Mutating a nanobody against a Paenibacillus helix-turn-helix protein

A histidine, next to a phenylalanine and about one helical turn from a pair of aspartates, marks a mostly helical site on the target, a helix-turn-helix conjugative transposon-like domain-containing protein from Paenibacillus.

Target sequence: MEKKVPQISLSEDEFIELLLLARQNNKEATLRLIQHFEDDILYLSKFINMPSEDAVQSIKLELLQLIKHGSYGCITSD

Starting nanobody (VHH) sequence: QVQLVESGGGLVQAEGSLRLSCLVSGDTSGALFIGWYRQAPGKQREFVARISIFGRAYYADSVRGRFTISKDNSKKTLYLQMGSLQPEDTAVYYCRLFSYGSYWGQGTQVTVSS

This is the structural model for those sequences.
Amino acid sequence: MEKKVPQISLSEDEFIELLLLARQNNKEATLRLIQHFEDDILYLSKFINMPSEDAVQSIKLELLQLIKHGSYGCITSD
Amino acid sequence: QVQLVESGGGLVQAEGSLRLSCLVSGDTSGALFIGWYRQAPGKQREFVARISIFGRAYYADSVRGRFTISKDNSKKTLYLQMGSLQPEDTAVYYCRLFSYGSYWGQGTQVTVSS
């Protein structure tokens, strides 16, 4: 079984709501967004030259920065 | 400021294919998403597909498996490859870029005849 978090648990409206709540420092919304992006975070962590737990934390901090302050661009280069 | 221009719509027979394009101009360095929405006559605009800040594609259930979203950053263009089209896919298709506000294109009409 490869399913960790149901993809259908977030409608488009719910996703937008979570972004707005997370910007207002809502902890539950923030955790839900990290969970939503968990597979992306884990994938990207493999390309950072540091211990895996540190890489994951670094990407989570970047995601939080994007949510709170507007994006500066993707963590991966475009 | 950002501008979005859709193209590629038209009339197509059921089971046919179309590829929509959305040309993006202006400063996109802050985008969290870019995606496609559609609005059929008399209905509310609905989500079709998006690409998130990590490059992952998300699809509405009604189009998963038939539509493919992609982008070409060098051309600043978002694509929607639509296959196995059905009359219920008839709608105006809109490109949307989301940052701390939404930018919408003017839309492109897709009409699927039986």

All structures and binding effects here are computed, not measured. Numbering is sequential along each chain and follows no antibody scheme. Each candidate is compared with its parent sequence, the best design up to that point.

Candidate 1. Carrying p.Tyr100Phe in CDR3, the modelled complex appears about as stable as that of the parent sequence. The mutation removes a hydroxyl and keeps the aromatic ring. Neither nanobody is placed reliably on the target, so there are no contacts to compare, and Tyr100 stays.

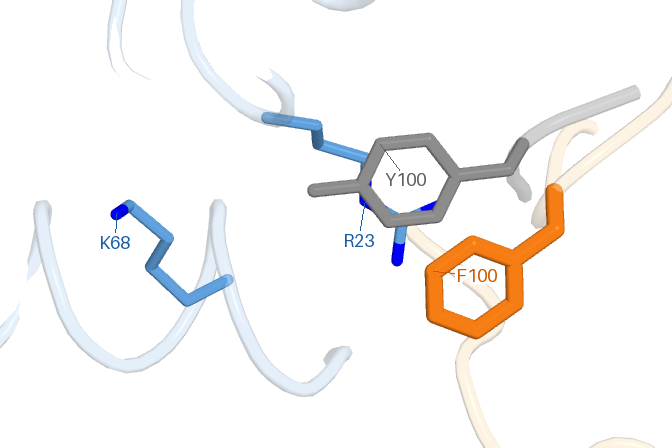
p.Tyr100Phe, with the old binder laid onto the new pose, shows the old side chain in gray, the new in orange, and target Arg23 and Lys68 in blue. These views use one predicted model apiece and draw its polar contacts as dashes; the description keeps to bonds found in a majority of the models.

Candidate 2. The p.Tyr58Phe variant, altered in CDR2, is predicted to bind about as tightly as the parent sequence. The new phenyl ring rests against target His36, whereas the original tyrosine has no dependable placement. This contact brings no evident advantage, and the mutation is not kept.

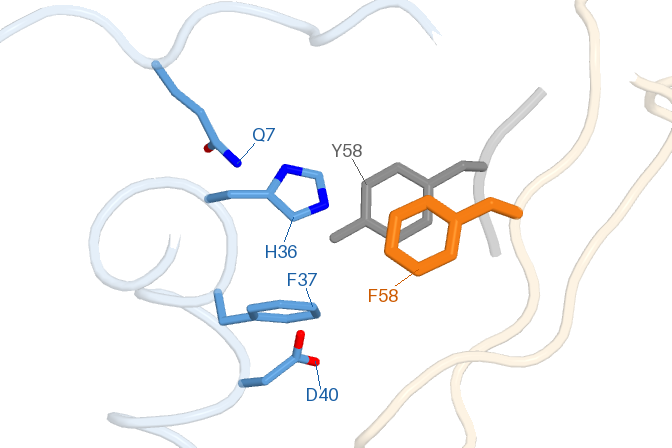
p.Tyr58Phe is shown with target Gln7, His36, Phe37 and Asp40.

Candidate 3. The p.Ala31Tyr variant probably binds worse, by the prediction. A methyl group in CDR1 becomes a bulky phenol, but the binding geometry is uncertain before and after, so contacts cannot explain the decline. Ala31 stays.

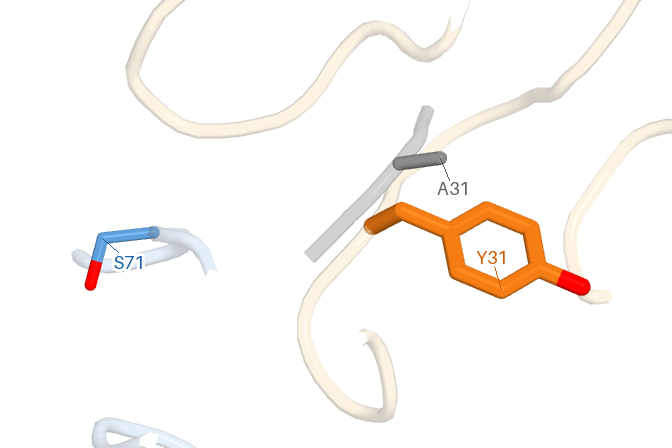
p.Ala31Tyr is shown with target Ser71.

Candidate 4. For p.Arg56Lys, the computed binding strength holds about level. This CDR2 mutation keeps the positive charge while trading a guanidinium for an amine. Neither version settles into a trustworthy pose, and the parent sequence is unchanged.

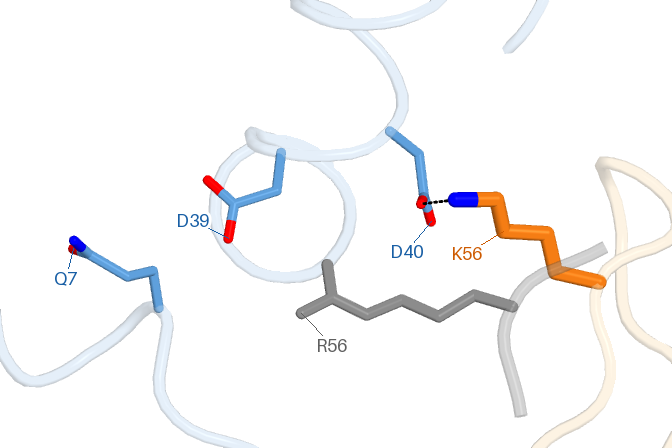
p.Arg56Lys is shown with target Gln7, Asp39 and Asp40.

Candidate 5. The p.Tyr100Lys variant is set against the parent sequence, and its predicted binding is inferior. A flexible cation replaces the CDR3 ring. With both poses uncertain, the cause remains open, and the mutation is dropped.

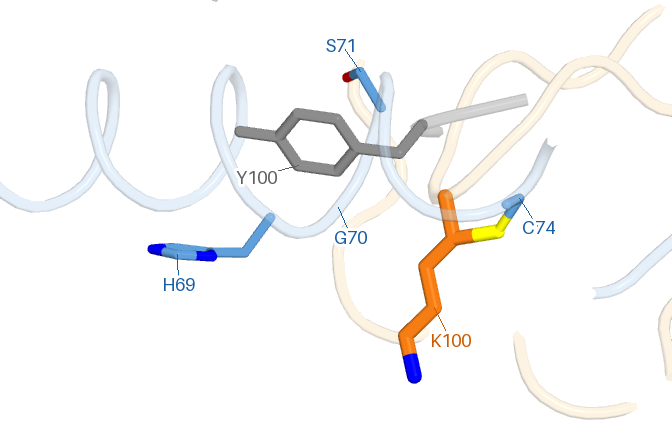
p.Tyr100Lys, with the old binder laid onto the new pose, is shown with target His69, Gly70, Ser71 and Cys74.

Candidate 6. Carrying p.Ser52Glu, the modelled complex appears more stable than that of the parent sequence. A defined pose emerges, in which Glu52 of CDR2 lies against target Phe15, His36 and Phe37 and hydrogen-bonds to His36. Glutamate reaches farther than serine, and these contacts plausibly outweigh repulsion from the nearby target Asp40. The mutation is carried forward.

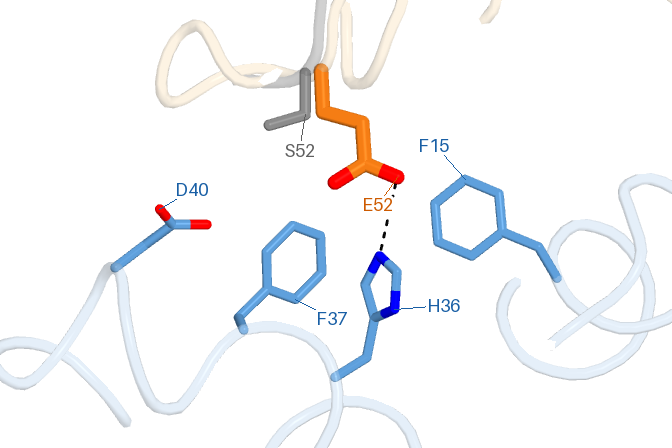
p.Ser52Glu is shown with target Phe15, His36, Phe37 and Asp40.

Candidate 7. The p.Tyr100Arg variant is predicted to bind more tightly than the parent sequence. Position 100 makes a backbone hydrogen bond to target Arg23 with either side chain, while binder Ser29 loses its hydrogen bond to target Ser71. These contacts do not explain the gain. Arg100 joins Glu52 in the parent sequence.

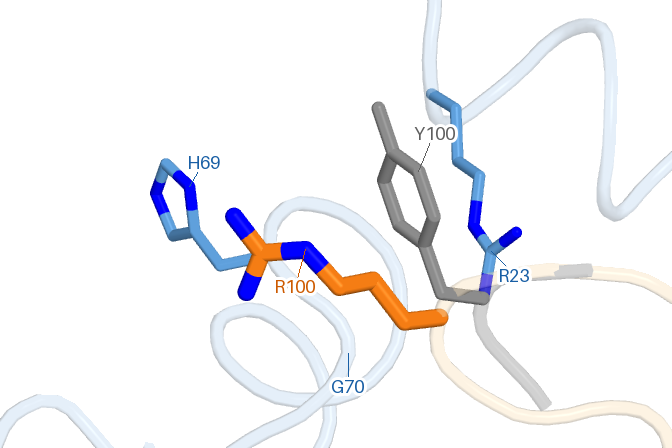
p.Tyr100Arg is shown with target Arg23, His69 and Gly70.

Candidate 8. The p.Ile53Val variant probably binds better, as modelled. In CDR2, isoleucine contacts target Leu66, while the smaller valine meets both Leu66 and Phe37. Elsewhere, binder Phe98 loses contact with target Ile16. Removing one carbon may let the loop sit more snugly on this hydrophobic surface. Val53 is kept.

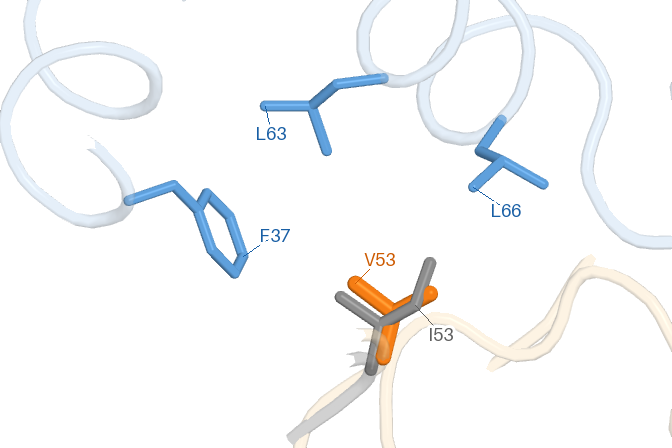
p.Ile53Val is shown with target Phe37, Leu63 and Leu66.

Candidate 9. For p.Phe98Ala, the computed binding strength shrinks sharply. The CDR3 phenylalanine lies against target Leu19 and Arg23, whereas alanine only grazes Ile16. The pose shifts, separating binder Leu32, Phe33 and Tyr58 from target Ile67, Leu19 and His36, respectively. A new hydrogen bond from binder Arg50 to the backbone of target Leu10 does not compensate. The ring seems to brace the wider interface, and Phe98 stays.

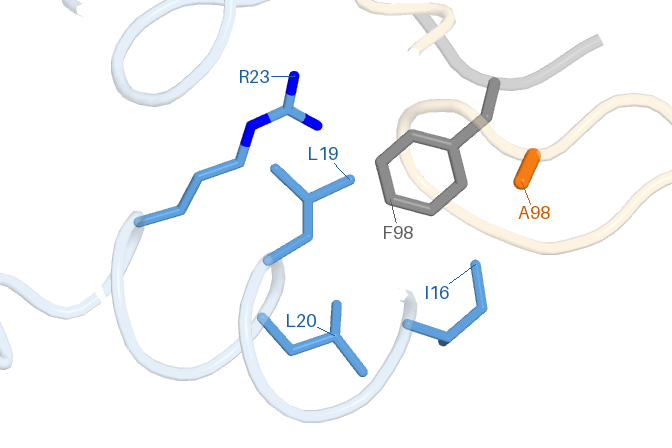
p.Phe98Ala is shown with target Ile16, Leu19, Leu20 and Arg23.

Candidate 10. The p.Arg100Tyr reversion is set against the parent sequence, and its predicted binding is inferior. Both residues keep the backbone hydrogen bond to target Arg23. Arginine in this background also contacts target Gly70, while tyrosine contacts His69. The result agrees with candidate 7, but positive charge alone is a doubtful explanation, since lysine fares worse than tyrosine in the starting background. Arg100 stays.

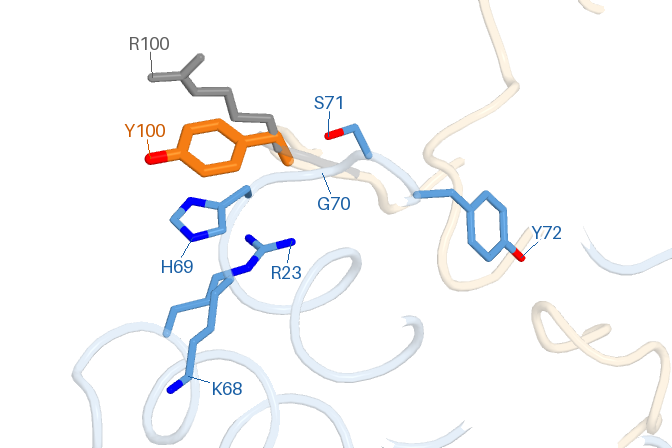
p.Arg100Tyr is shown with target Arg23 and Lys68 through Tyr72.

Candidate 11. Carrying p.Asp27Tyr, the modelled complex appears roughly as stable as that of the parent sequence. The CDR1 aspartate only brushes target Tyr72, and tyrosine finds no lasting partner. A peripheral location probably explains why so different a side chain matters so little. Asp27 stays.

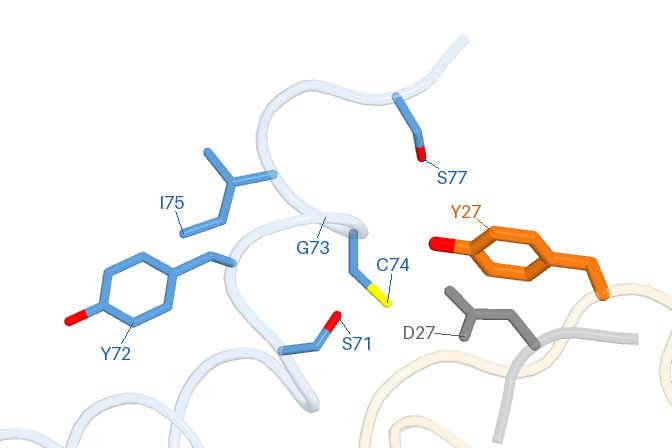
p.Asp27Tyr is shown with target Ser71 through Ile75 and Ser77.

Candidate 12. The p.Leu32Glu variant is predicted to bind far less tightly than the parent sequence. Leucine in CDR1 nestles against target Leu66 and Ile67, and with glutamate the nanobody can no longer be placed reliably. The likely cost is burying a carboxylate against side chains that offer it no polar partner. Leu32 stays.

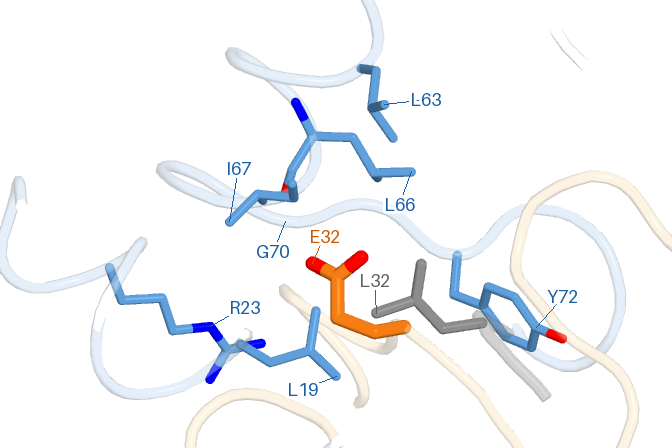
p.Leu32Glu is shown with target residues including Leu19, Leu63, Leu66 and Ile67.

Candidate 13. The p.Arg56Met variant is expected to bind much worse. Arginine forms a salt bridge with target Asp40, while neutral methionine merely touches Asp40 and Lys4. The pose shifts, and binder Phe98 regains contact with target Ile16. Loss of the charge pair is the probable cause. The tolerated lysine in candidate 4 fits that reading, though it comes from a background without a defined pose. Arg56 stays.

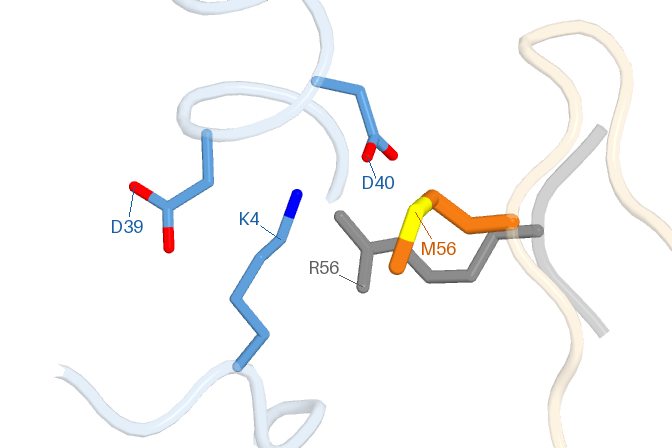
p.Arg56Met is shown with target Lys4, Asp39 and Asp40.

Candidate 14. For p.Arg50Tyr, the computed binding strength falls steeply. This CDR2 arginine forms a salt bridge with target Glu12 and leans on Phe15, whereas the tyrosine variant has no well-defined pose. An aromatic ring could suit Phe15 but cannot supply the charge, which suggests that the pairing with Glu12 matters. Arg50 stays.

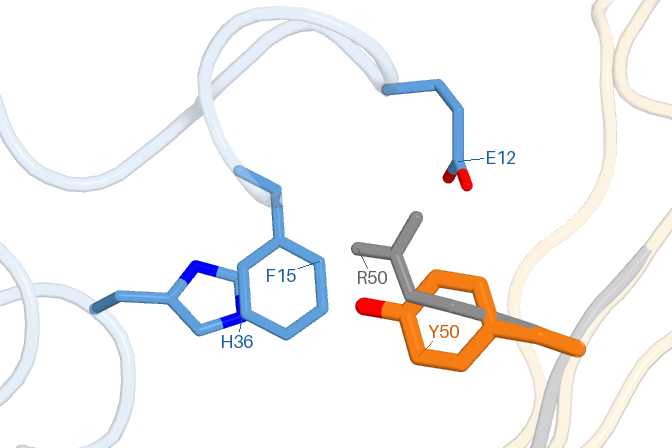
p.Arg50Tyr, with the variant laid onto the earlier design's pose, is shown with target Glu12, Phe15 and His36.

Candidate 15. The p.Ser29Ala variant is set against the parent sequence, and its predicted binding is practically indistinguishable. The CDR1 serine makes only glancing contact with target Ser71, while alanine sits against Tyr72. The hydroxyl appears dispensable, but removing it offers no clear benefit, so Ser29 stays.

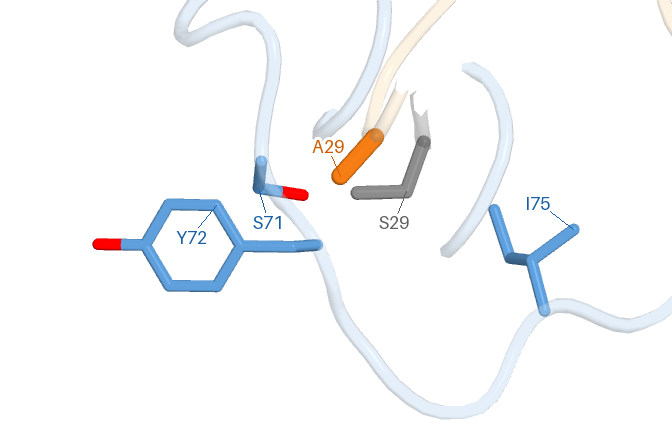
p.Ser29Ala is shown with target Ser71, Tyr72 and Ile75.

Candidate 16. Carrying p.Phe54Val, the modelled complex appears far less stable than that of the parent sequence. The CDR2 ring lodges among target Phe37, Asp40, Leu44, Ile59 and Leu63, and with valine the pose becomes uncertain. Valine is also hydrophobic but is probably too short to span this largely nonpolar patch. Phe54 stays.

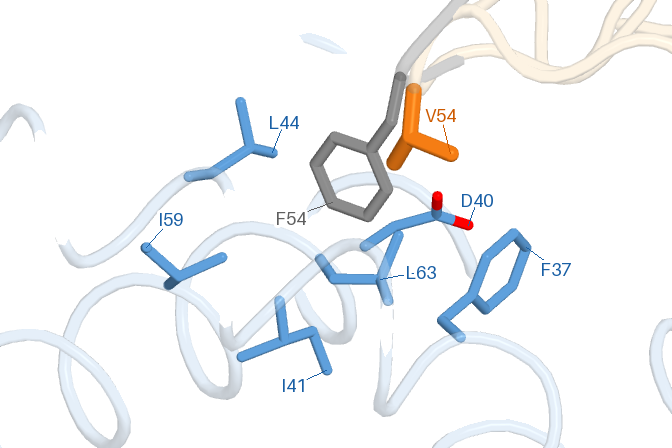
p.Phe54Val is shown with target Phe37, Asp40, Ile41, Leu44, Ile59 and Leu63.

The best design overall is candidate 8, which combines p.Ser52Glu, p.Ile53Val and p.Tyr100Arg. Its predicted binding is far better than that of the starting nanobody, and its interface is modelled with moderate confidence.

Final sequence: QVQLVESGGGLVQAEGSLRLSCLVSGDTSGALFIGWYRQAPGKQREFVARIEVFGRAYYADSVRGRFTISKDNSKKTLYLQMGSLQPEDTAVYYCRLFSRGSYWGQGTQVTVSS

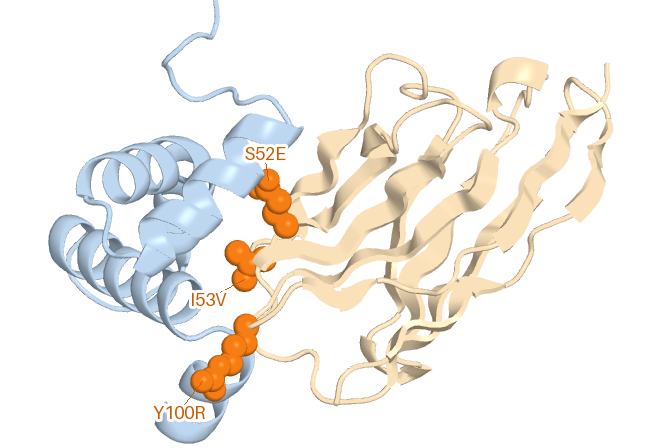
The whole final complex shows the target in pale blue, the binder in pale orange, and the side chains that differ from the start as orange spheres.

Against this target, the predictions favor a hydrophobic core supported by charge pairs, with CDR2 supplying much of both. Binder positions 54 and 98 appear to need large rings, the first for the patch around target Phe37, Leu44, Ile59 and Leu63, the second for Leu19 and Arg23. A nonpolar side chain at binder position 32 suits target Leu66 and Ile67, and the compact valine is preferred over isoleucine at position 53. Binder Phe33, Tyr37, Phe47 and Ser99 also make contacts, but their preferences are untested.

Among polar residues, the predictions favor arginines at binder positions 50 and 56, opposite target Glu12 and Asp40, and a glutamate at 52 that reaches target His36. Arginine is also preferred at binder position 100, for reasons the contacts leave unclear. The changes to avoid are shrinking the aromatic anchors, putting an acidic side chain at position 32 and removing either salt bridge. The mutations tried at peripheral binder positions 27 and 29 make little predicted difference.